Researcher: Which surface of the target does this antibody Fv cover?

Modeller: A patch of basic and aliphatic side chains on the HTH La-type RNA-binding domain of mouse La-related protein 7, around the domain's N-terminus and nearby helices. Every structure and binding effect here is computed, not measured.

Researcher: The target sequence is: RSRVKQVLADIAKQVDFWFGDANLHKDKFLREQIEKSRDGYVDISLLVSFNKMKKLTTDGKLIARALKSSSVVELDLEGTRIRRKKPLGERPKDE

The starting binder is: VH: QVQLVQSGAEVKKPGASVKVSCKASGYTFTDYEINWVRQATGQGLEWMGWMDPDLDLTGYAQKFQGRVTMTRNTSISTAYMELSSLRSEDTAVYYCARLSDKGESPGSYPFDVWGQGTTVTVSS VL: QSVLTQPPSVSAAPGQKVTISCSGSSSKFGSYGVYWYQQLPGTAPKLLIYSNNKRPSGIPDRFSGSKSGTSATLGITGLQTGDEADYYCGTNDVYSLFPPVFGGGTKLTVL

Modeller: Numbering runs sequentially along each chain. H: and L: mark the binder's heavy and light chains, and unprefixed residues belong to the target.

Researcher: Is the design with L:L97F and L:F98Y a better binder than the start?

Modeller: No, it is predicted to be poorer. In CDR-L3, both original residues form backbone hydrogen bonds to Arg3, and both bonds disappear. L:Phe97 spreads over Arg3, Val4, Val7 and Leu62, while L:Tyr98 only grazes Arg3. The broader packing apparently fails to repay the loss, and the start remains the running best.

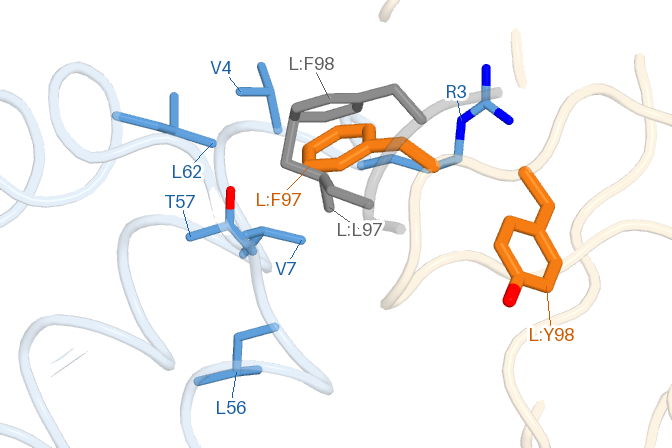
L:L97F and L:F98Y beside Arg3, Val4, Val7 and Leu62, with old side chains gray, new ones orange and target residues blue. These views use one predicted model apiece and draw its polar contacts as dashes; the description keeps to bonds found in a majority of the models.

Researcher: Rate H:D52F as positive, negative or null for affinity.

Modeller: Positive, by prediction. In CDR-H2, H:Asp52 hydrogen-bonds to Ser2 and touches Val4. Phenylalanine gives up that bond but lies against Ser2, Val4 and Lys5, suggesting that nonpolar cover suits this spot better than a charge. This becomes the running best.

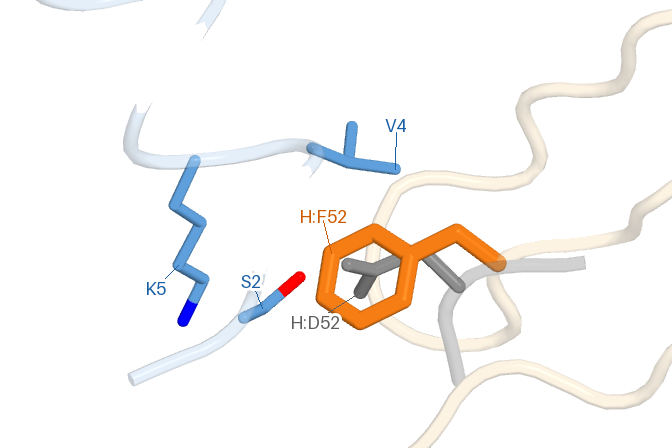
H:D52F beside Ser2, Val4 and Lys5.

Researcher: Where does the design with H:F52Y, H:L99D, L:Y95T and L:L97D land relative to the running best?

Modeller: Far below it in predicted binding, with no reliable pose. Beforehand, H:Phe52 covers Ser2, Val4 and Lys5, L:Tyr95 meets Lys55, and both leucines touch Arg3. Aspartates may spoil that packing despite the basic surroundings, but no mutation can be blamed individually.

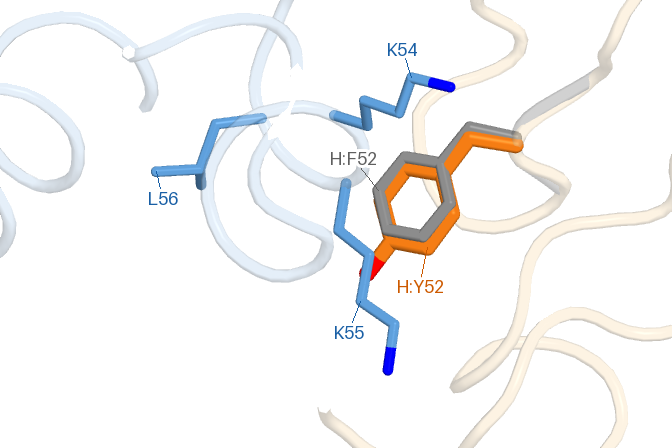
H:F52Y near Lys54, Lys55 and Leu56, with the old binder overlaid on the new pose.

Researcher: How does binding shift, if at all, with H:L55W?

Modeller: It is predicted to shift sharply downward. H:Leu55 in CDR-H2 makes a backbone hydrogen bond to Arg65, whereas the tryptophan design cannot be placed with confidence. The large ring may not fit where the loop approaches the target.

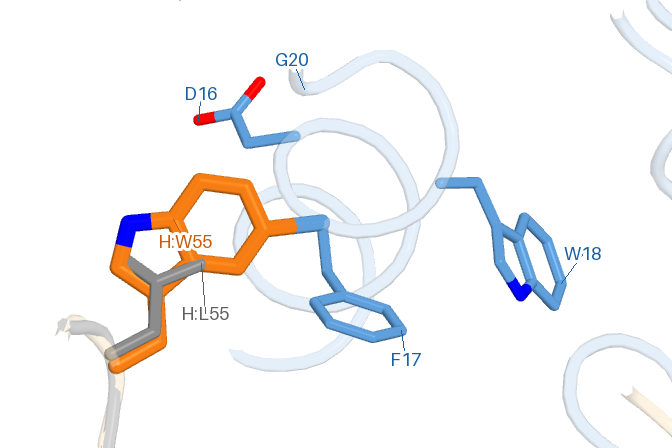
H:L55W near Asp16, Phe17 and Trp18, with the old binder overlaid on the new pose.

Researcher: Assume H:L55D, H:T58R, L:N92D and L:Y95Q are introduced. Is binding predicted to drop?

Modeller: Yes, it is predicted to drop steeply. In the running best, H:Leu55 bonds to Arg65 and L:Tyr95 rests on Lys55, while H:Thr58 and L:Asn92 only brush Asp59 and Arg3, respectively. Replacing H:Leu55 may contribute, but the new pose is too uncertain to explain the result.

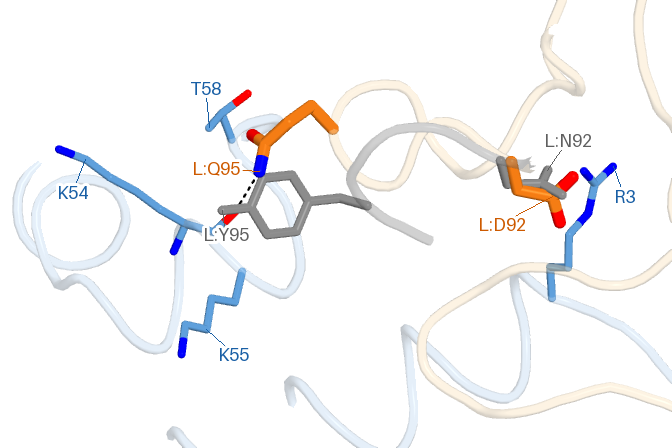
L:Y95Q and L:N92D near Arg3, Lys54 and Lys55, with the old binder overlaid on the new pose.

Researcher: Is H:L57D predicted to be an improvement?

Modeller: No, a large step backward, leaving no dependable pose. H:Leu57 in CDR-H2 lies against Leu62 and Arg65. An acid beside arginine looks attractive, but aspartate probably cannot replace leucine's hydrophobic surface.

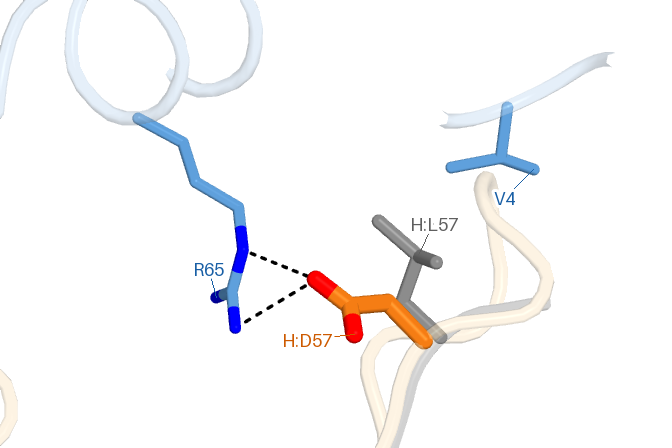
H:L57D near Val4 and Arg65, with the old binder overlaid on the new pose.

Researcher: Do H:D101Q, H:P106V, H:G107Y and L:S96P make a better binder?

Modeller: Yes, it is predicted to be better. The three CDR-H3 positions previously have no stable contact. Now H:Gln101 hydrogen-bonds to the Arg1 backbone, H:Val106 meets Arg1, Arg3 and Gln6, and H:Tyr107 grazes Asp10. L:Pro96 turns serine's faint contacts into packing against Val7 and a backbone hydrogen bond to Arg3. The wider footprint plausibly helps, and all four carry forward.

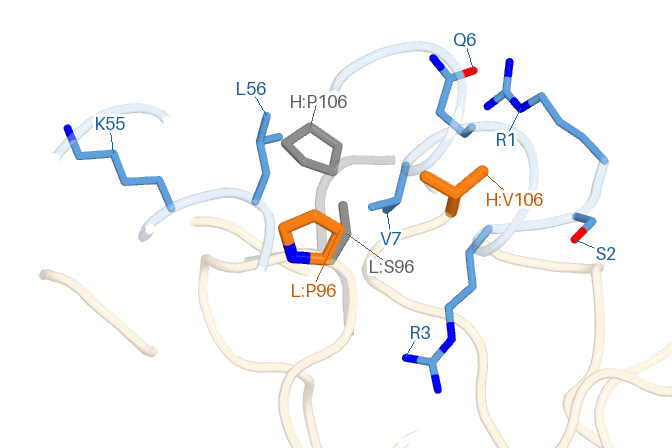
L:S96P and H:P106V beside Arg1, Arg3, Gln6 and Val7.

Researcher: Rate L:G30V with L:Y95S as positive, negative or null for affinity.

Modeller: Null, by prediction. Neither glycine nor valine at that CDR-L1 position holds a target contact. L:Ser95 only skims Lys55, where tyrosine packs, and H:Leu55 loses its bond to Arg65. Those contacts seem dispensable here, and the running best stands.

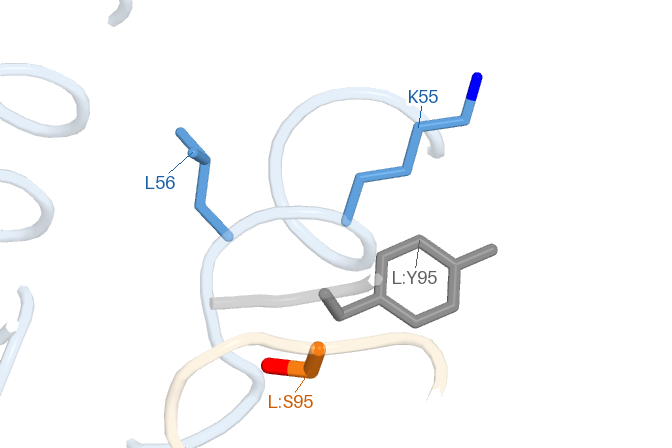
L:Y95S beside Lys55 and Leu56.

Researcher: Where does the design with H:Q101R, H:V106P, L:P99G and L:P100A land?

Modeller: On par in predicted binding, so it is not kept. H:Arg101 loses glutamine's bond to Arg1, and H:Pro106 scarcely reaches Arg3 and Gln6. The light-chain positions have no stable contact either way. New Arg3 contacts from H:Tyr107 and H:Tyr109 may compensate.

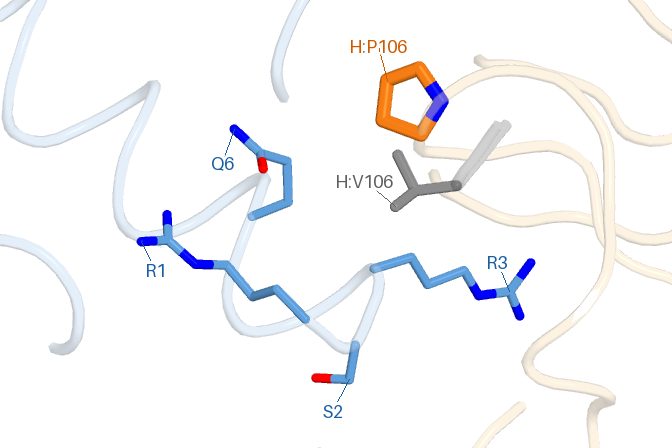
H:V106P beside Arg1, Ser2, Arg3 and Gln6.

Researcher: How does binding shift, if at all, with L:Y95S and L:F98S?

Modeller: It is predicted to shift upward, and both carry forward. L:Ser95 gives up tyrosine's packing against Lys55, L:Ser98 grazes Arg3 just as phenylalanine does, and H:Tyr107 gains contact with Gln6. These contacts hardly explain the gain. The earlier level result containing L:Y95S points toward L:F98S, without isolating it.

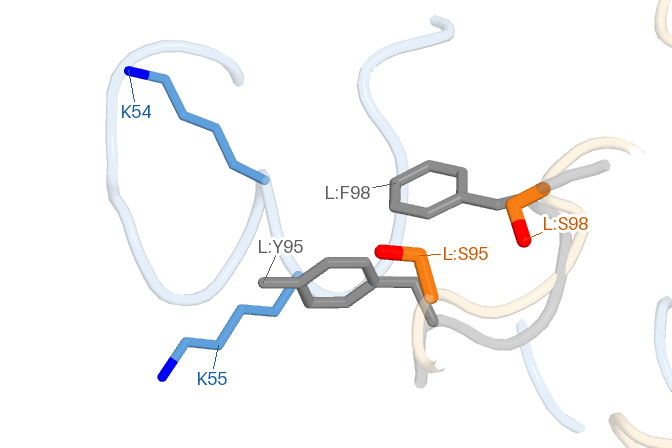
L:Y95S and L:F98S with Lys54 and Lys55.

Researcher: Assume H:Y107W is introduced. Is binding predicted to drop?

Modeller: No, it is predicted to stay level. Both rings cover Arg3, Gln6 and Val7, but only tyrosine hydrogen-bonds to Asp10. The aromatic face therefore seems more important than that bond. Tyrosine stays.

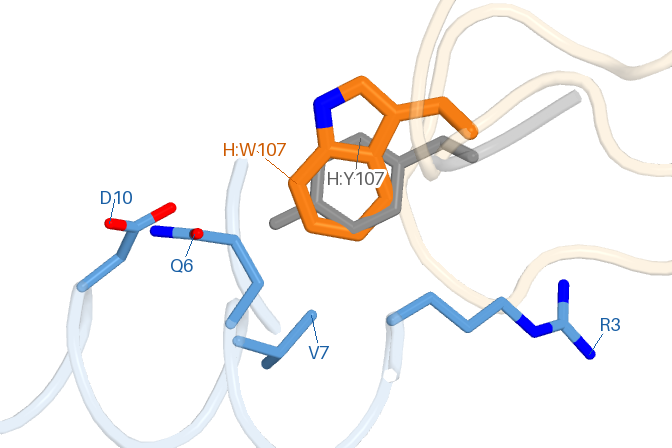
H:Y107W beside Arg3, Gln6, Val7 and Asp10.

Researcher: Are H:L55Q, H:L99W, L:L97D and L:S98W together predicted to be an improvement?

Modeller: No, a large step backward, with no trustworthy pose. Three interface leucines go at once: H:Leu55 on Lys5, H:Leu99 on Arg3, and L:Leu97 on Arg3, Val4 and Val7. The small L:Ser98, at the edge of Arg3, also becomes bulky. Lost packing and crowding are both possible causes.

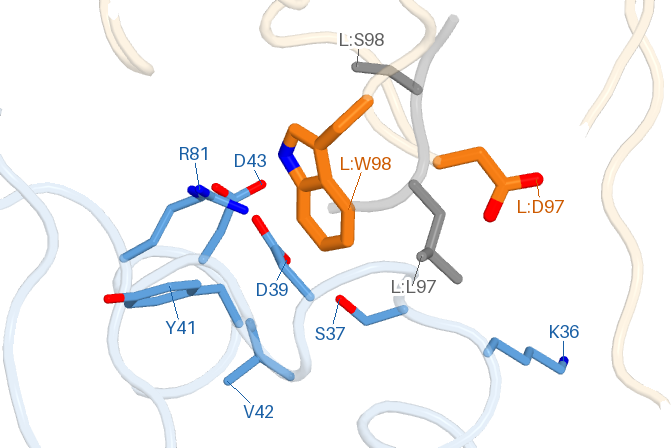
L:S98W and L:L97D near Lys36, Tyr41 and Arg81, with the old binder overlaid on the new pose.

Researcher: Do H:L55D, H:L57D, L:V94S and L:S98G make a better binder?

Modeller: No, it is predicted to be much poorer, and its placement is uncertain. The original light-chain residues make little or no contact, whereas the leucines cover Lys5 and Arg65. H:L57D is very damaging alone, so it could suffice to explain this.

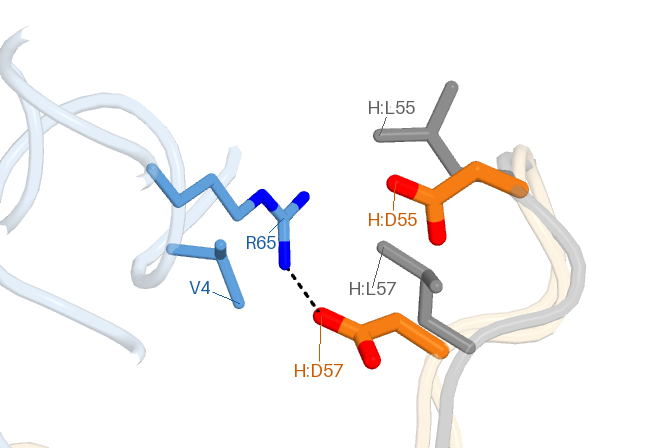
H:L57D and H:L55D near Val4 and Arg65, with the old binder overlaid on the new pose.

Researcher: Rate L:P96W as positive, negative or null for affinity.

Modeller: Strongly negative, by prediction. Proline sits against Val7 and Leu56. Tryptophan reaches Arg3, Val4, Val7 and Leu62 and adds hydrogen bonds, but H:Tyr107 loses its packing against Arg3, Gln6 and Val7. The indole seems to gain its contacts at the expense of CDR-H3.

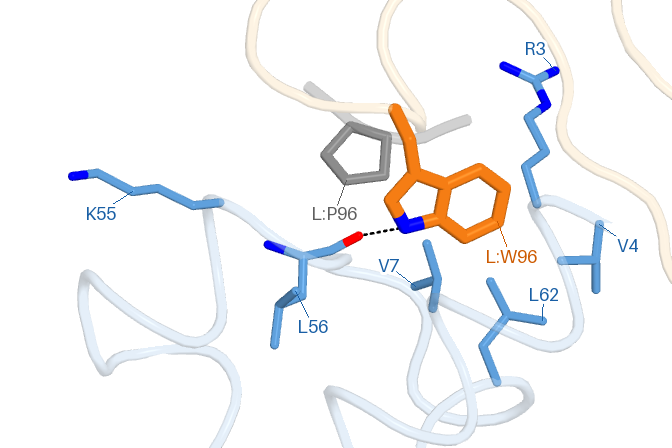
L:P96W beside Arg3, Val4, Val7, Leu56 and Leu62.

Researcher: Where does H:F52L land relative to the running best?

Modeller: On par in predicted binding. Leucine loses the Ser2 contact but keeps Val4 and Lys5, suggesting that this position needs hydrophobic surface and not specifically a ring. Phenylalanine stays.

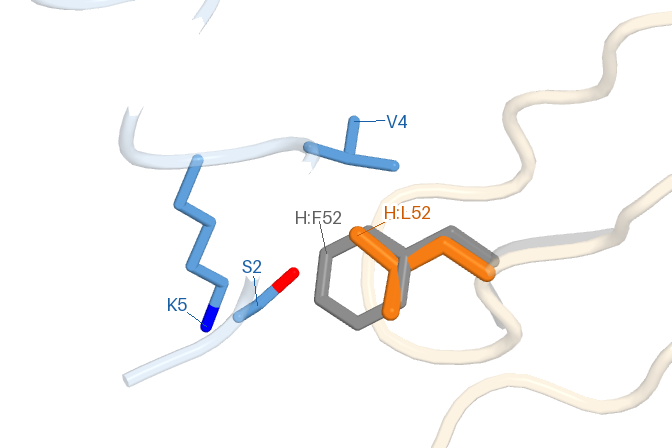
H:F52L beside Ser2, Val4 and Lys5.

Researcher: Which design is best overall?

Modeller: The one combining H:D52F, H:D101Q, H:P106V, H:G107Y, L:Y95S, L:S96P and L:F98S. It is predicted to bind far better than the start, with a confidently modelled interface. Its sequence is: VH: QVQLVQSGAEVKKPGASVKVSCKASGYTFTDYEINWVRQATGQGLEWMGWMFPDLDLTGYAQKFQGRVTMTRNTSISTAYMELSSLRSEDTAVYYCARLSQKGESVYSYPFDVWGQGTTVTVSS VL: QSVLTQPPSVSAAPGQKVTISCSGSSSKFGSYGVYWYQQLPGTAPKLLIYSNNKRPSGIPDRFSGSKSGTSATLGITGLQTGDEADYYCGTNDVSPLSPPVFGGGTKLTVL

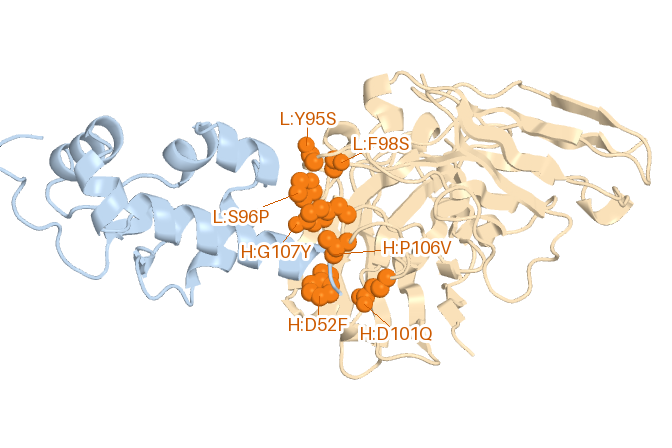
The whole final complex, with the target pale blue, the binder pale orange and side chains that differ from the start as orange spheres.

Researcher: What does this target want from a binder?

Modeller: The predictions favor hydrophobic cover around Val4, Val7 and Leu62: H:Trp50, phenylalanine or leucine at H:52, a compact L:Pro96, and L:Leu97. H:Leu55, H:Leu57 and H:Leu99 lie against Lys5, Arg65 and Arg3, respectively, while H:Glu33 and H:Asp54 form salt bridges with Arg3 and Lys5. They also favor an aromatic at H:107 across the first helix, and serines together at L:95 and L:98. The contacts with Arg1 appear replaceable.

They disfavor swapping interface leucines for aspartate merely because the target patch is basic, and placing tryptophan at H:55 or L:96. Extra bulk appears unhelpful when it costs a neighboring loop its packing.